Fitting a small helical binder to a DUF3455 domain

A surface made largely of strands and loops poses an awkward chemical problem for a helix. On this DUF3455 domain-containing protein from a Deltaproteobacteria bacterium, prolines, leucines and alanines lie among charged side chains and exposed backbone. A binder has to cover the greasy parts without stranding the polar ones.

Target sequence: MQARSTALLVCMIGCAKPGATPLPEGAHGPAAHPAGLVAPTVPPELAVPEGNKLSFMAAAKGVQIYESAADAGGTPAWKLHAPRADLVDDSGASVGSHYGGVDKGLPAGPYWEAKDGSRVHGAKPASVPNPGSIPLLRLEAADTSGNGVFSKVAFIHRLDTTGGAAPAGACDAGKQTEVVYTAKYYFYSTP

The 64-residue starting binder: QNMTEEEKEKEKEKMEKEQEEAMKELMEAMKKNPGDIKTIMKKMKKLKFLIKNFNIFLWNMIYQ

Folding the sequences together gives this model.
Amino acid sequence: MQARSTALLVCMIGCAKPGATPLPEGAHGPAAHPAGLVAPTVPPELAVPEGNKLSFMAAAKGVQIYESAADAGGTPAWKLHAPRADLVDDSGASVGSHYGGVDKGLPAGPYWEAKDGSRVHGAKPASVPNPGSIPLLRLEAADTSGNGVFSKVAFIHRLDTTGGAAPAGACDAGKQTEVVYTAKYYFYSTP
Amino acid sequence: QNMTEEEKEKEKEKMEKEQEEAMKELMEAMKKNPGDIKTIMKKMKKLKFLIKNFNIFLWNMIYQ
């Protein structure tokens, strides 16, 4: 009986180390990212303050979720509830998700979460219209959590938007609908 | 009809305070008499209503 406990101990020693060593310092861990990151040119209204460096980018493929609701005494209209999108890299592989806080039991507003578990909550938007789609945005990070690509994000761009705008016409109160959108998100971190 | 940016921020702060008050009232009711399910459920429904209204306001008046 004691010999089997010894065998388990050897197995646990052999398994305990792989995940703890390479991630924070691994030059070869999550790829050589900085070499491929080019900050976009944006209108002055969306300028990111100096001292913030582009640290991550992803395309978004997903939906804007609308719910039909009326203002007091008014006719129901489509109101934005939250986004739901997959964040993808240039190969189309999933690298994270984008969602509204209330759908996750968090404070209202936009959240981006990476596969490494790090998360950023956006606030204080500046916007520029993009005709035919949802607007271009710059957001300031309200908070971050976890250890990873979003841990030090201070500003976020939503650019190159397509679709996502509310449907035209009447709606039945309480119904939800999803409107497809795409965008490119750029994340800027403090050093 | 359309709110200024200052009016939007003031309304946001008002709605945040309403949610904070409703949460405090719910927590106080649960502490005072955890068996008073009718009162607790009523306060939970009020809080849920305020959270929903704030979410609509935020996404449609602030984040448009």

All structures and binding effects here were computed, not measured, and come from a model's judgment of each predicted interface.

The binder met the target with its second helix and a short tail. Its Lys52 formed a salt bridge with target Glu67, Asn55 hydrogen-bonded to target His81, and Trp59 spread across target residues 80–83, Gly109 and Pro110. Each variant was compared with its parent, the best design up to that point. All substitutions were in the binder.

The first variant combined Phe54→Tyr and Ile56→Leu, and was expected to be a much weaker binder. Phe54 had rested on target Ala108, and Ile56 on target Lys79. Although both changes were chemically modest, the model could no longer place the binder reliably, leaving no new contacts to explain the loss.

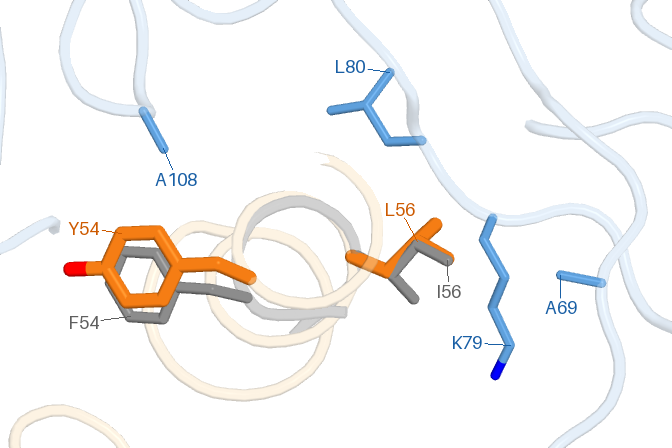
Ile56→Leu and Phe54→Tyr near target Lys79, Leu80 and Ala108, with old side chains gray, new ones orange and target residues blue. The close-ups each come from a single predicted structure, whose polar contacts are dashed; some don't hold up in repeat predictions, and the text doesn't count them.

Leu58→Met with Gln64→Met gave a weaker predicted binder. Met58 lay against target Ala108 as leucine had, and position 64 still only grazed target Pro135. The contacts did not account for the decline.

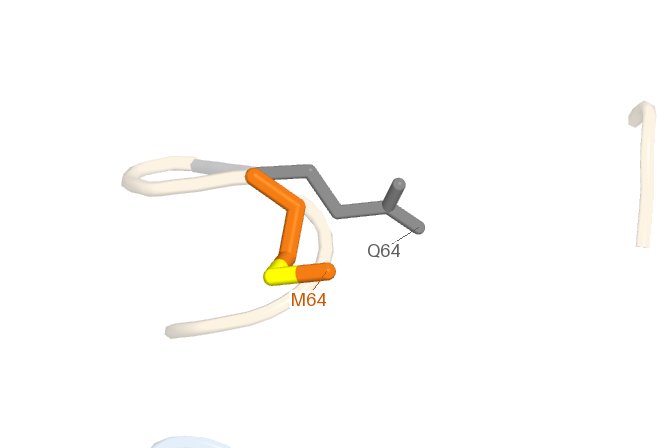
Gln64→Met, with no target residue close enough to be drawn.

With Asn55→Leu and Ile56→Phe, expected binding was far weaker, and no dependable pose emerged. Asn55 had touched target Val102 and hydrogen-bonded to both the backbone and side chain of target His81. Leucine's side chain cannot make such bonds, a plausible cause, though the position facing target Lys79 changed too.

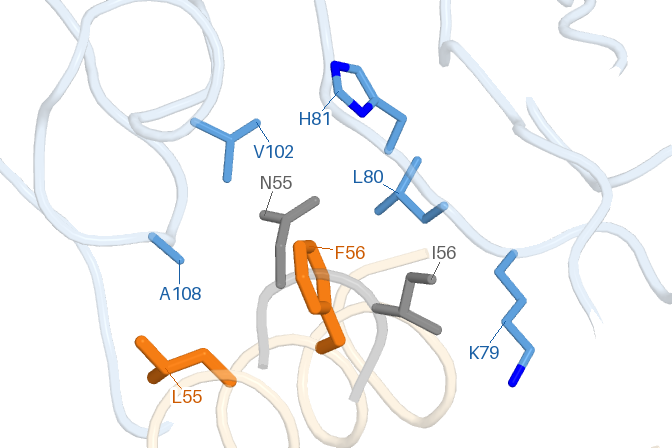
Ile56→Phe and Asn55→Leu beside target Lys79, His81 and Val102.

Ile56→Asn and Tyr63→Phe left predicted binding about where it was. Asn56 lost steady contact with target Lys79. Phe63 kept tyrosine's packing on target Pro110, Ala123, Pro125 and Leu139 but gave up a hydrogen bond to the Gly122 backbone, while binder Asn55 picked up target Ala108. In this pose, the ring apparently mattered more than its hydroxyl.

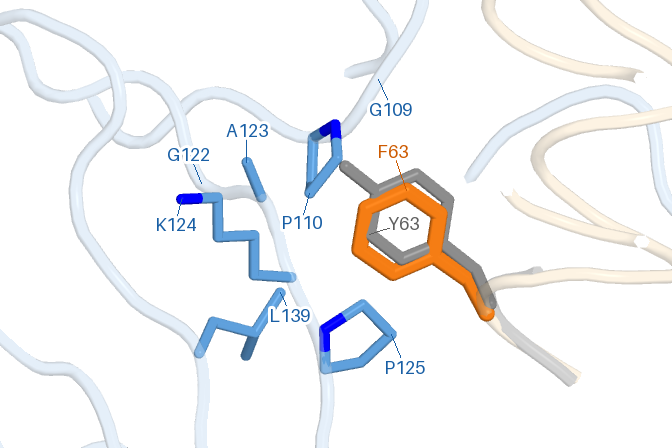
Tyr63→Phe among target Pro110, Gly122, Pro125 and Leu139.

A variant carrying Ile51→Thr, Ile56→Gln, Leu58→Phe and Trp59→Phe was expected to bind much more weakly. It reduced the broad Trp59 ring, added bulk facing target Ala108 and made two hydrophobic positions polar. With the docking uncertain, no single change could be blamed.

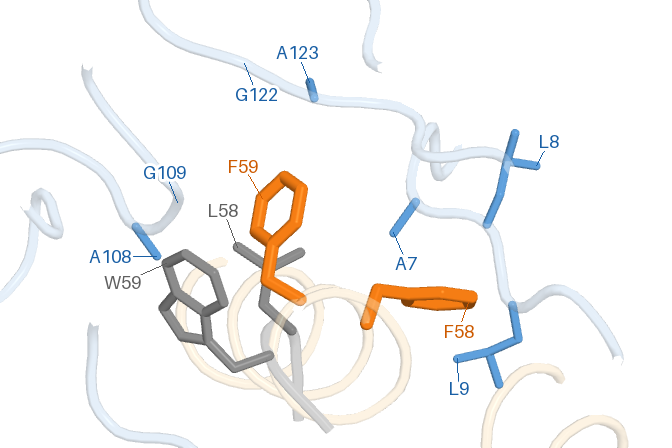
Trp59→Phe and Leu58→Phe near target Ala108, Gly109 and Ala123.

Asn55→His plus Trp59→Gln also produced a much weaker predicted binder, without a trustworthy pose. Both original residues had hydrogen-bonded to the backbone of target His81. Disturbing them together, while putting an amide over the patch around target Leu80 and Pro110, may have undone the center of the interface.

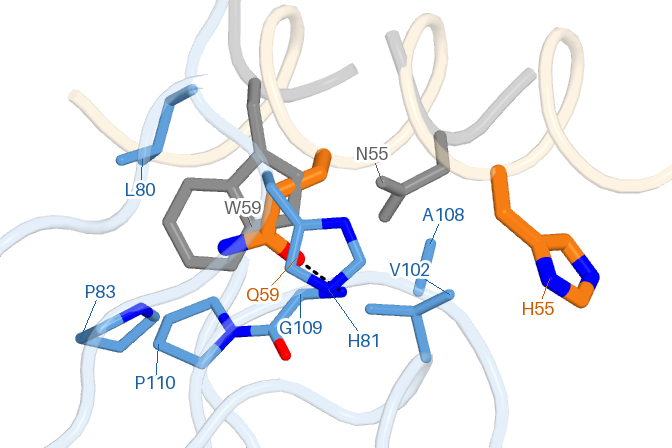
Trp59→Gln and Asn55→His near target Leu80, His81, Val102 and Pro110.

For Ile51→Val with Tyr63→Val, the expectation was far weaker binding. Ile51 had only brushed target Val102, whereas Tyr63 had covered a patch including target Pro110, Pro125 and Leu139. Losing the ring seemed the likelier cause, but there was no reliable structure to check.

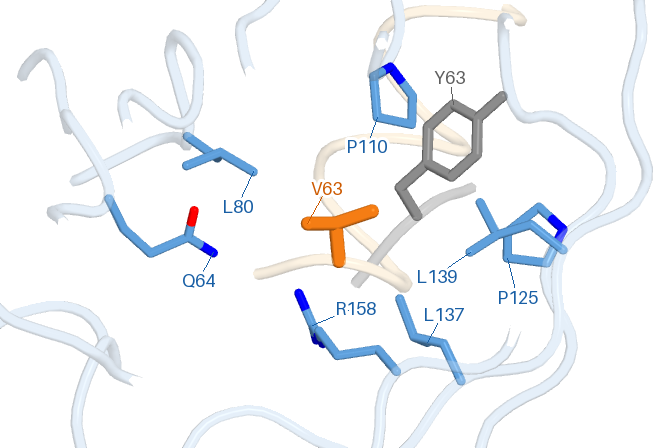
Tyr63→Val near target Pro110, Pro125, Leu137 and Leu139.

Ile56→Phe together with Trp59→Met was expected to make a stronger binder. Where isoleucine had reached only target Lys79, Phe56 also lay against Glu67, Ala69, Leu80 and His81. Met59 kept target Leu80, Gly109 and Pro110 but lost tryptophan's backbone hydrogen bond. The pose shifted: binder Ile62 gained target Pro110, and Tyr63 left target Gly122, Ala123 and Pro125 for a site including Leu80, Pro83 and Trp112, with hydrogen bonds to His98 and Tyr185. Moving bulk from 59 to 56 may have let the helix settle better. This became the parent.

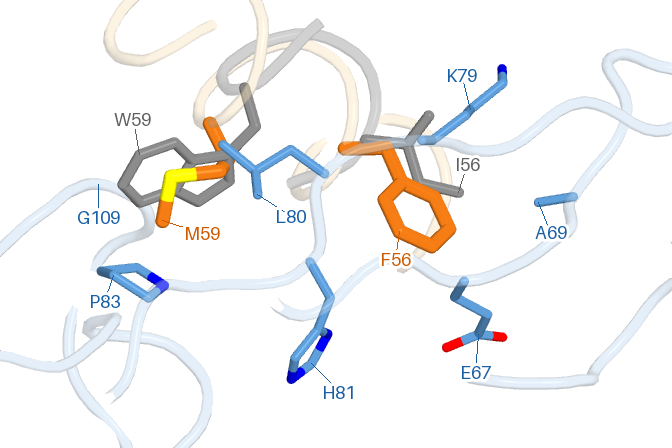
Trp59→Met and Ile56→Phe against target Glu67, Ala69, Lys79, Leu80 and Gly109.

Met59→Leu and Tyr63→His yielded a weaker expected binder. Leu59 traded target Pro110 for His81, while the smaller His63 retained only target Pro110 and Leu137 and lost tyrosine's hydrogen bonds. The pose moved again, separating binder Phe56 from target His81 and binder Ile62 from target Pro110. In this parent, little seemed to make up for those losses.

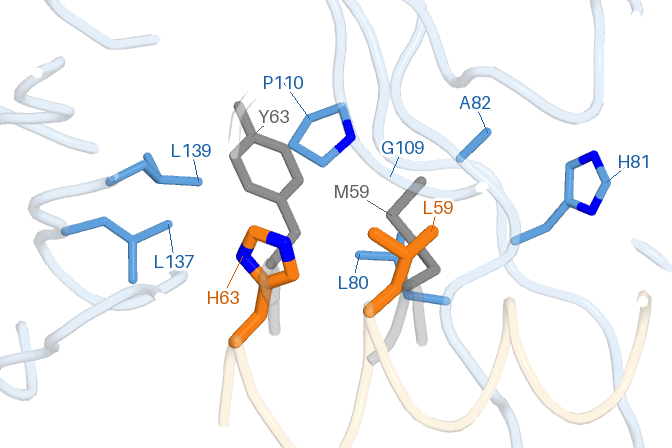
Tyr63→His and Met59→Leu near target Leu80, His81, Pro110 and Leu137.

Stronger binding was predicted for Leu58→Ile with Gln64→Leu. Position 58 stayed on target Ala108. Binder Gln64 had made a backbone hydrogen bond to target Arg158, whereas Leu64 packed against target Tyr66 and Leu80. That hydrophobic cover could explain the gain, though Ile58 may have contributed. Both substitutions were carried forward.

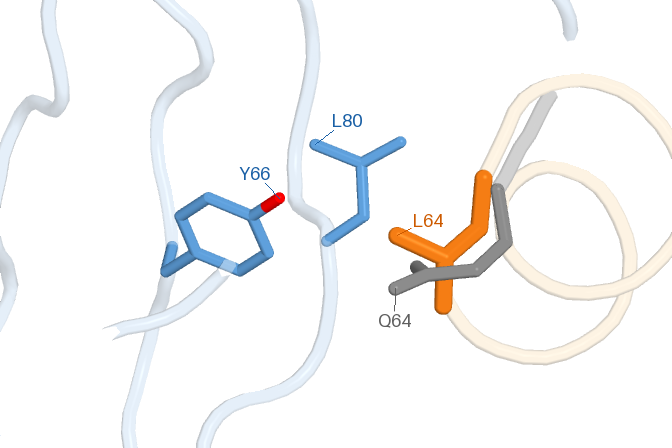
Gln64→Leu beside target Tyr66 and Leu80.

Ile62→Leu with Tyr63→His was expected to bind about as well as this new parent. Leu62 added target Pro125 to Pro110 and Ala123. His63 left tyrosine's site for target Pro125 and Ser127, keeping a backbone hydrogen bond to Arg158. Binder Leu64 exchanged its packing for a backbone bond to the target's own Gln64, and binder Met59 gained target His81 and Ala82. Gains and losses apparently balanced.

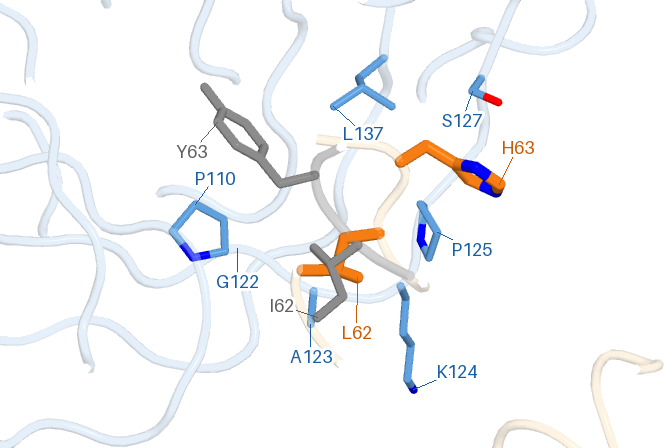
Tyr63→His and Ile62→Leu near target Pro110, Ala123, Pro125 and Ser127.

Met59→Leu and Tyr63→His, tried on the Leu64 parent, made little difference to predicted binding. Leu59 again swapped target Pro110 for His81, and His63 sat on target Ser127, still bonded through its backbone to Arg158. Binder Ile62 gained target Pro125, while Leu64 left target Tyr66, reached Pro83 and made the backbone bond to target Gln64. This alternative tail arrangement may be why the pair cost less than before.

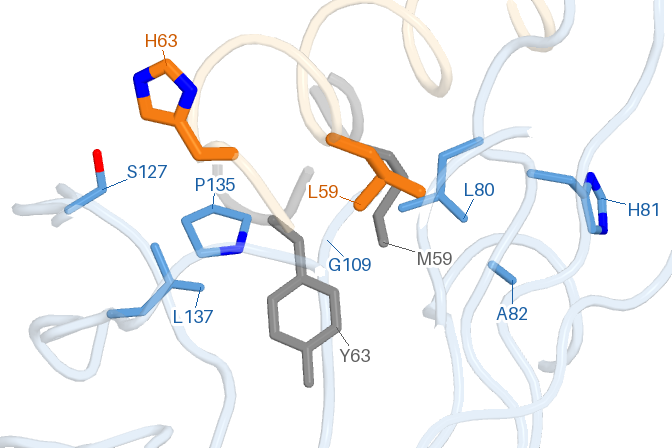
Tyr63→His and Met59→Leu near target Leu80, His81, Gly109 and Ser127.

Pairing Met59→Leu with Ile62→Leu gave a design expected to bind more weakly. Leu59 gained target His81 and Ala82, and Leu62 moved from target Pro110 and Ala123 to Pro125, so neither touched Pro110 any longer. Binder Tyr63 also lost target His98 and its backbone bond to Arg158. Those combined losses may have outweighed the new packing.

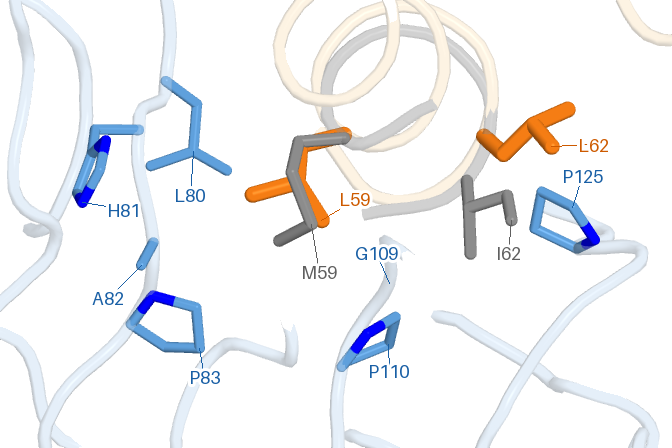
Met59→Leu and Ile62→Leu near target Leu80, Ala82, Pro110 and Pro125.

The Phe54→Tyr and Leu64→Met variant was expected to be neither stronger nor weaker. Tyr54 kept the contact with target Ala108, and Met64 held target Leu80 but not Tyr66. Tyrosine at 54 was thus tolerable here, despite its part in the first variant.

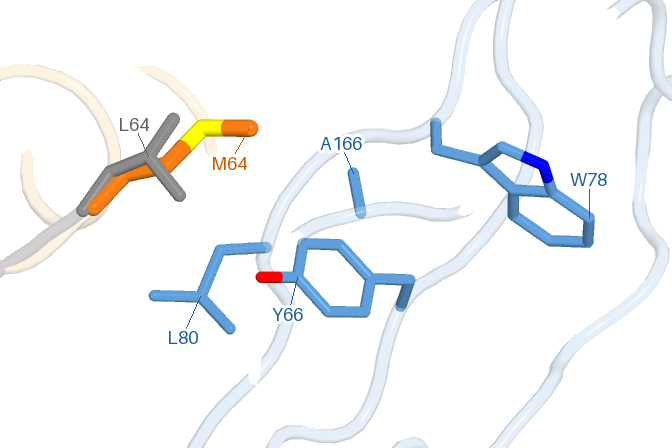
Leu64→Met near target Tyr66, Trp78 and Leu80.

Ile62→Arg and Tyr63→Ala sharply weakened predicted binding, and the model found no convincing placement. Arginine brought charge to a position that had lain on target Pro110 and Ala123, while alanine removed the ring and its side-chain hydrogen bonds. Either could have been costly.

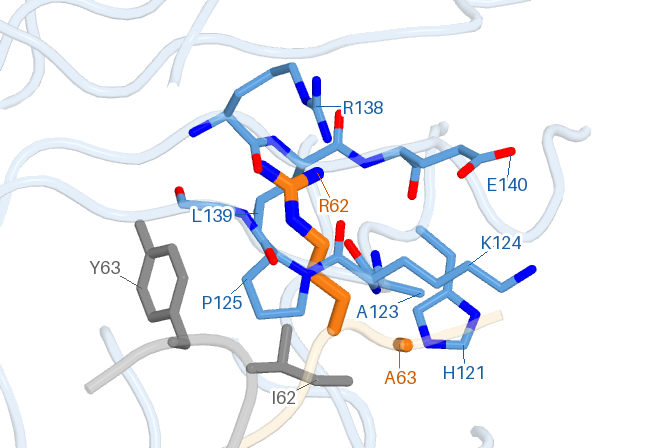
Tyr63→Ala and Ile62→Arg laid onto the parent's pose, near target Ala123, Pro125 and Leu139.

Met59→Leu, Asn60→Asp, Met61→Ile and Tyr63→His together were expected to give a stronger binder. Leu59 lay on target Leu80, His81 and Gly109, and His63 on target Pro125 and Ser127. Binder Ile62 and Leu64 rearranged much as they had with Leu59 and His63 alone, and Phe56 lost target His81. Since that pair had been neutral on the same parent, the gain pointed to Asp60, Ile61 or both. The contacts did not show why: position 60 had no steady partner before or after, and 61 only skimmed target Pro125. This variant became the parent.

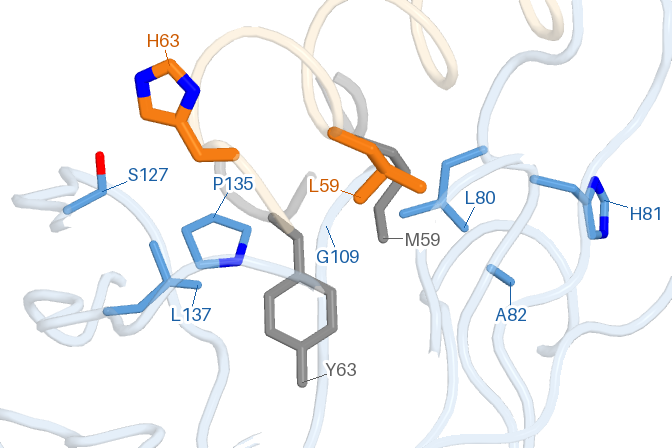
Tyr63→His and Met59→Leu near target Leu80, His81, Gly109 and Ser127.

With Phe56→Val and Ile62→Lys, the design was expected to be a much weaker binder, and its pose became uncertain. Valine probably could not span target Glu67, Ala69, Lys79 and Leu80 as the ring had, and lysine put a charge where isoleucine had covered target Pro110 and Pro125.

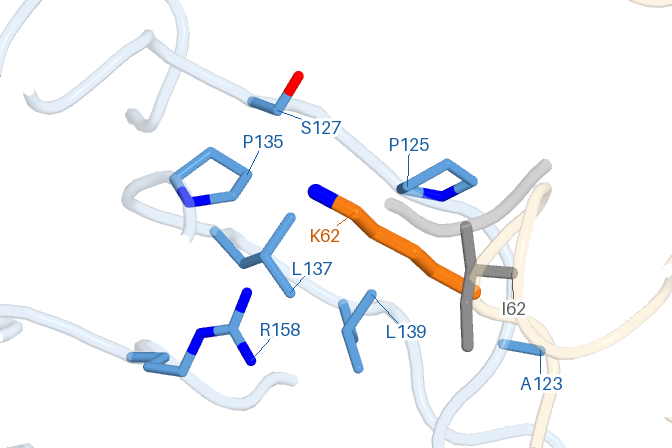
Ile62→Lys laid onto the parent's pose, near target Ala123, Pro125 and Leu137.

The best design overall was therefore the one carrying Phe56, Ile58, Leu59, Asp60, Ile61, His63 and Leu64. It had a confidently modelled interface and was expected to be a much stronger binder than the start.

Final sequence: QNMTEEEKEKEKEKMEKEQEEAMKELMEAMKKNPGDIKTIMKKMKKLKFLIKNFNFFILDIIHL

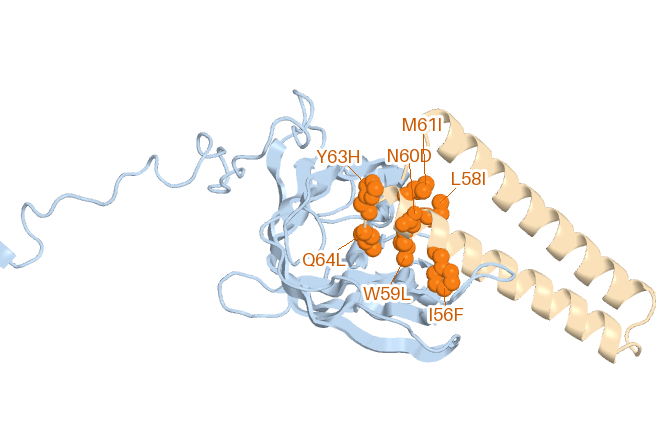
The final complex, with the target pale blue, the binder pale orange and side chains that differ from the start as orange spheres.

For this target, the predictions favor a hydrophobic helix face with a few polar anchors. Binder Lys52, never varied, pairs with target Glu67, and Asn55 bonds to the target His81 backbone. Hydrophobic residues at 54 and 58 cover target Ala108. Phenylalanine at 56 spans the target's Glu67–Leu80 patch, alongside methionine or leucine at 59 over Leu80 and Gly109. Position 62 suits an aliphatic side chain against the target's prolines, and 63 a ring, with histidine working when Ile58 and Leu64 are present. Leu64 covers target Leu80, Pro83 and Pro110 while its backbone bonds to target Gln64 and Arg158. Asp60 and Ile61 are favored as a pair, for reasons that remain unclear.

The predictions argue against replacing Asn55, putting a positive charge at 62, or shrinking 63 to valine or alanine. Each of those came with another substitution, so they are cautions rather than isolated effects.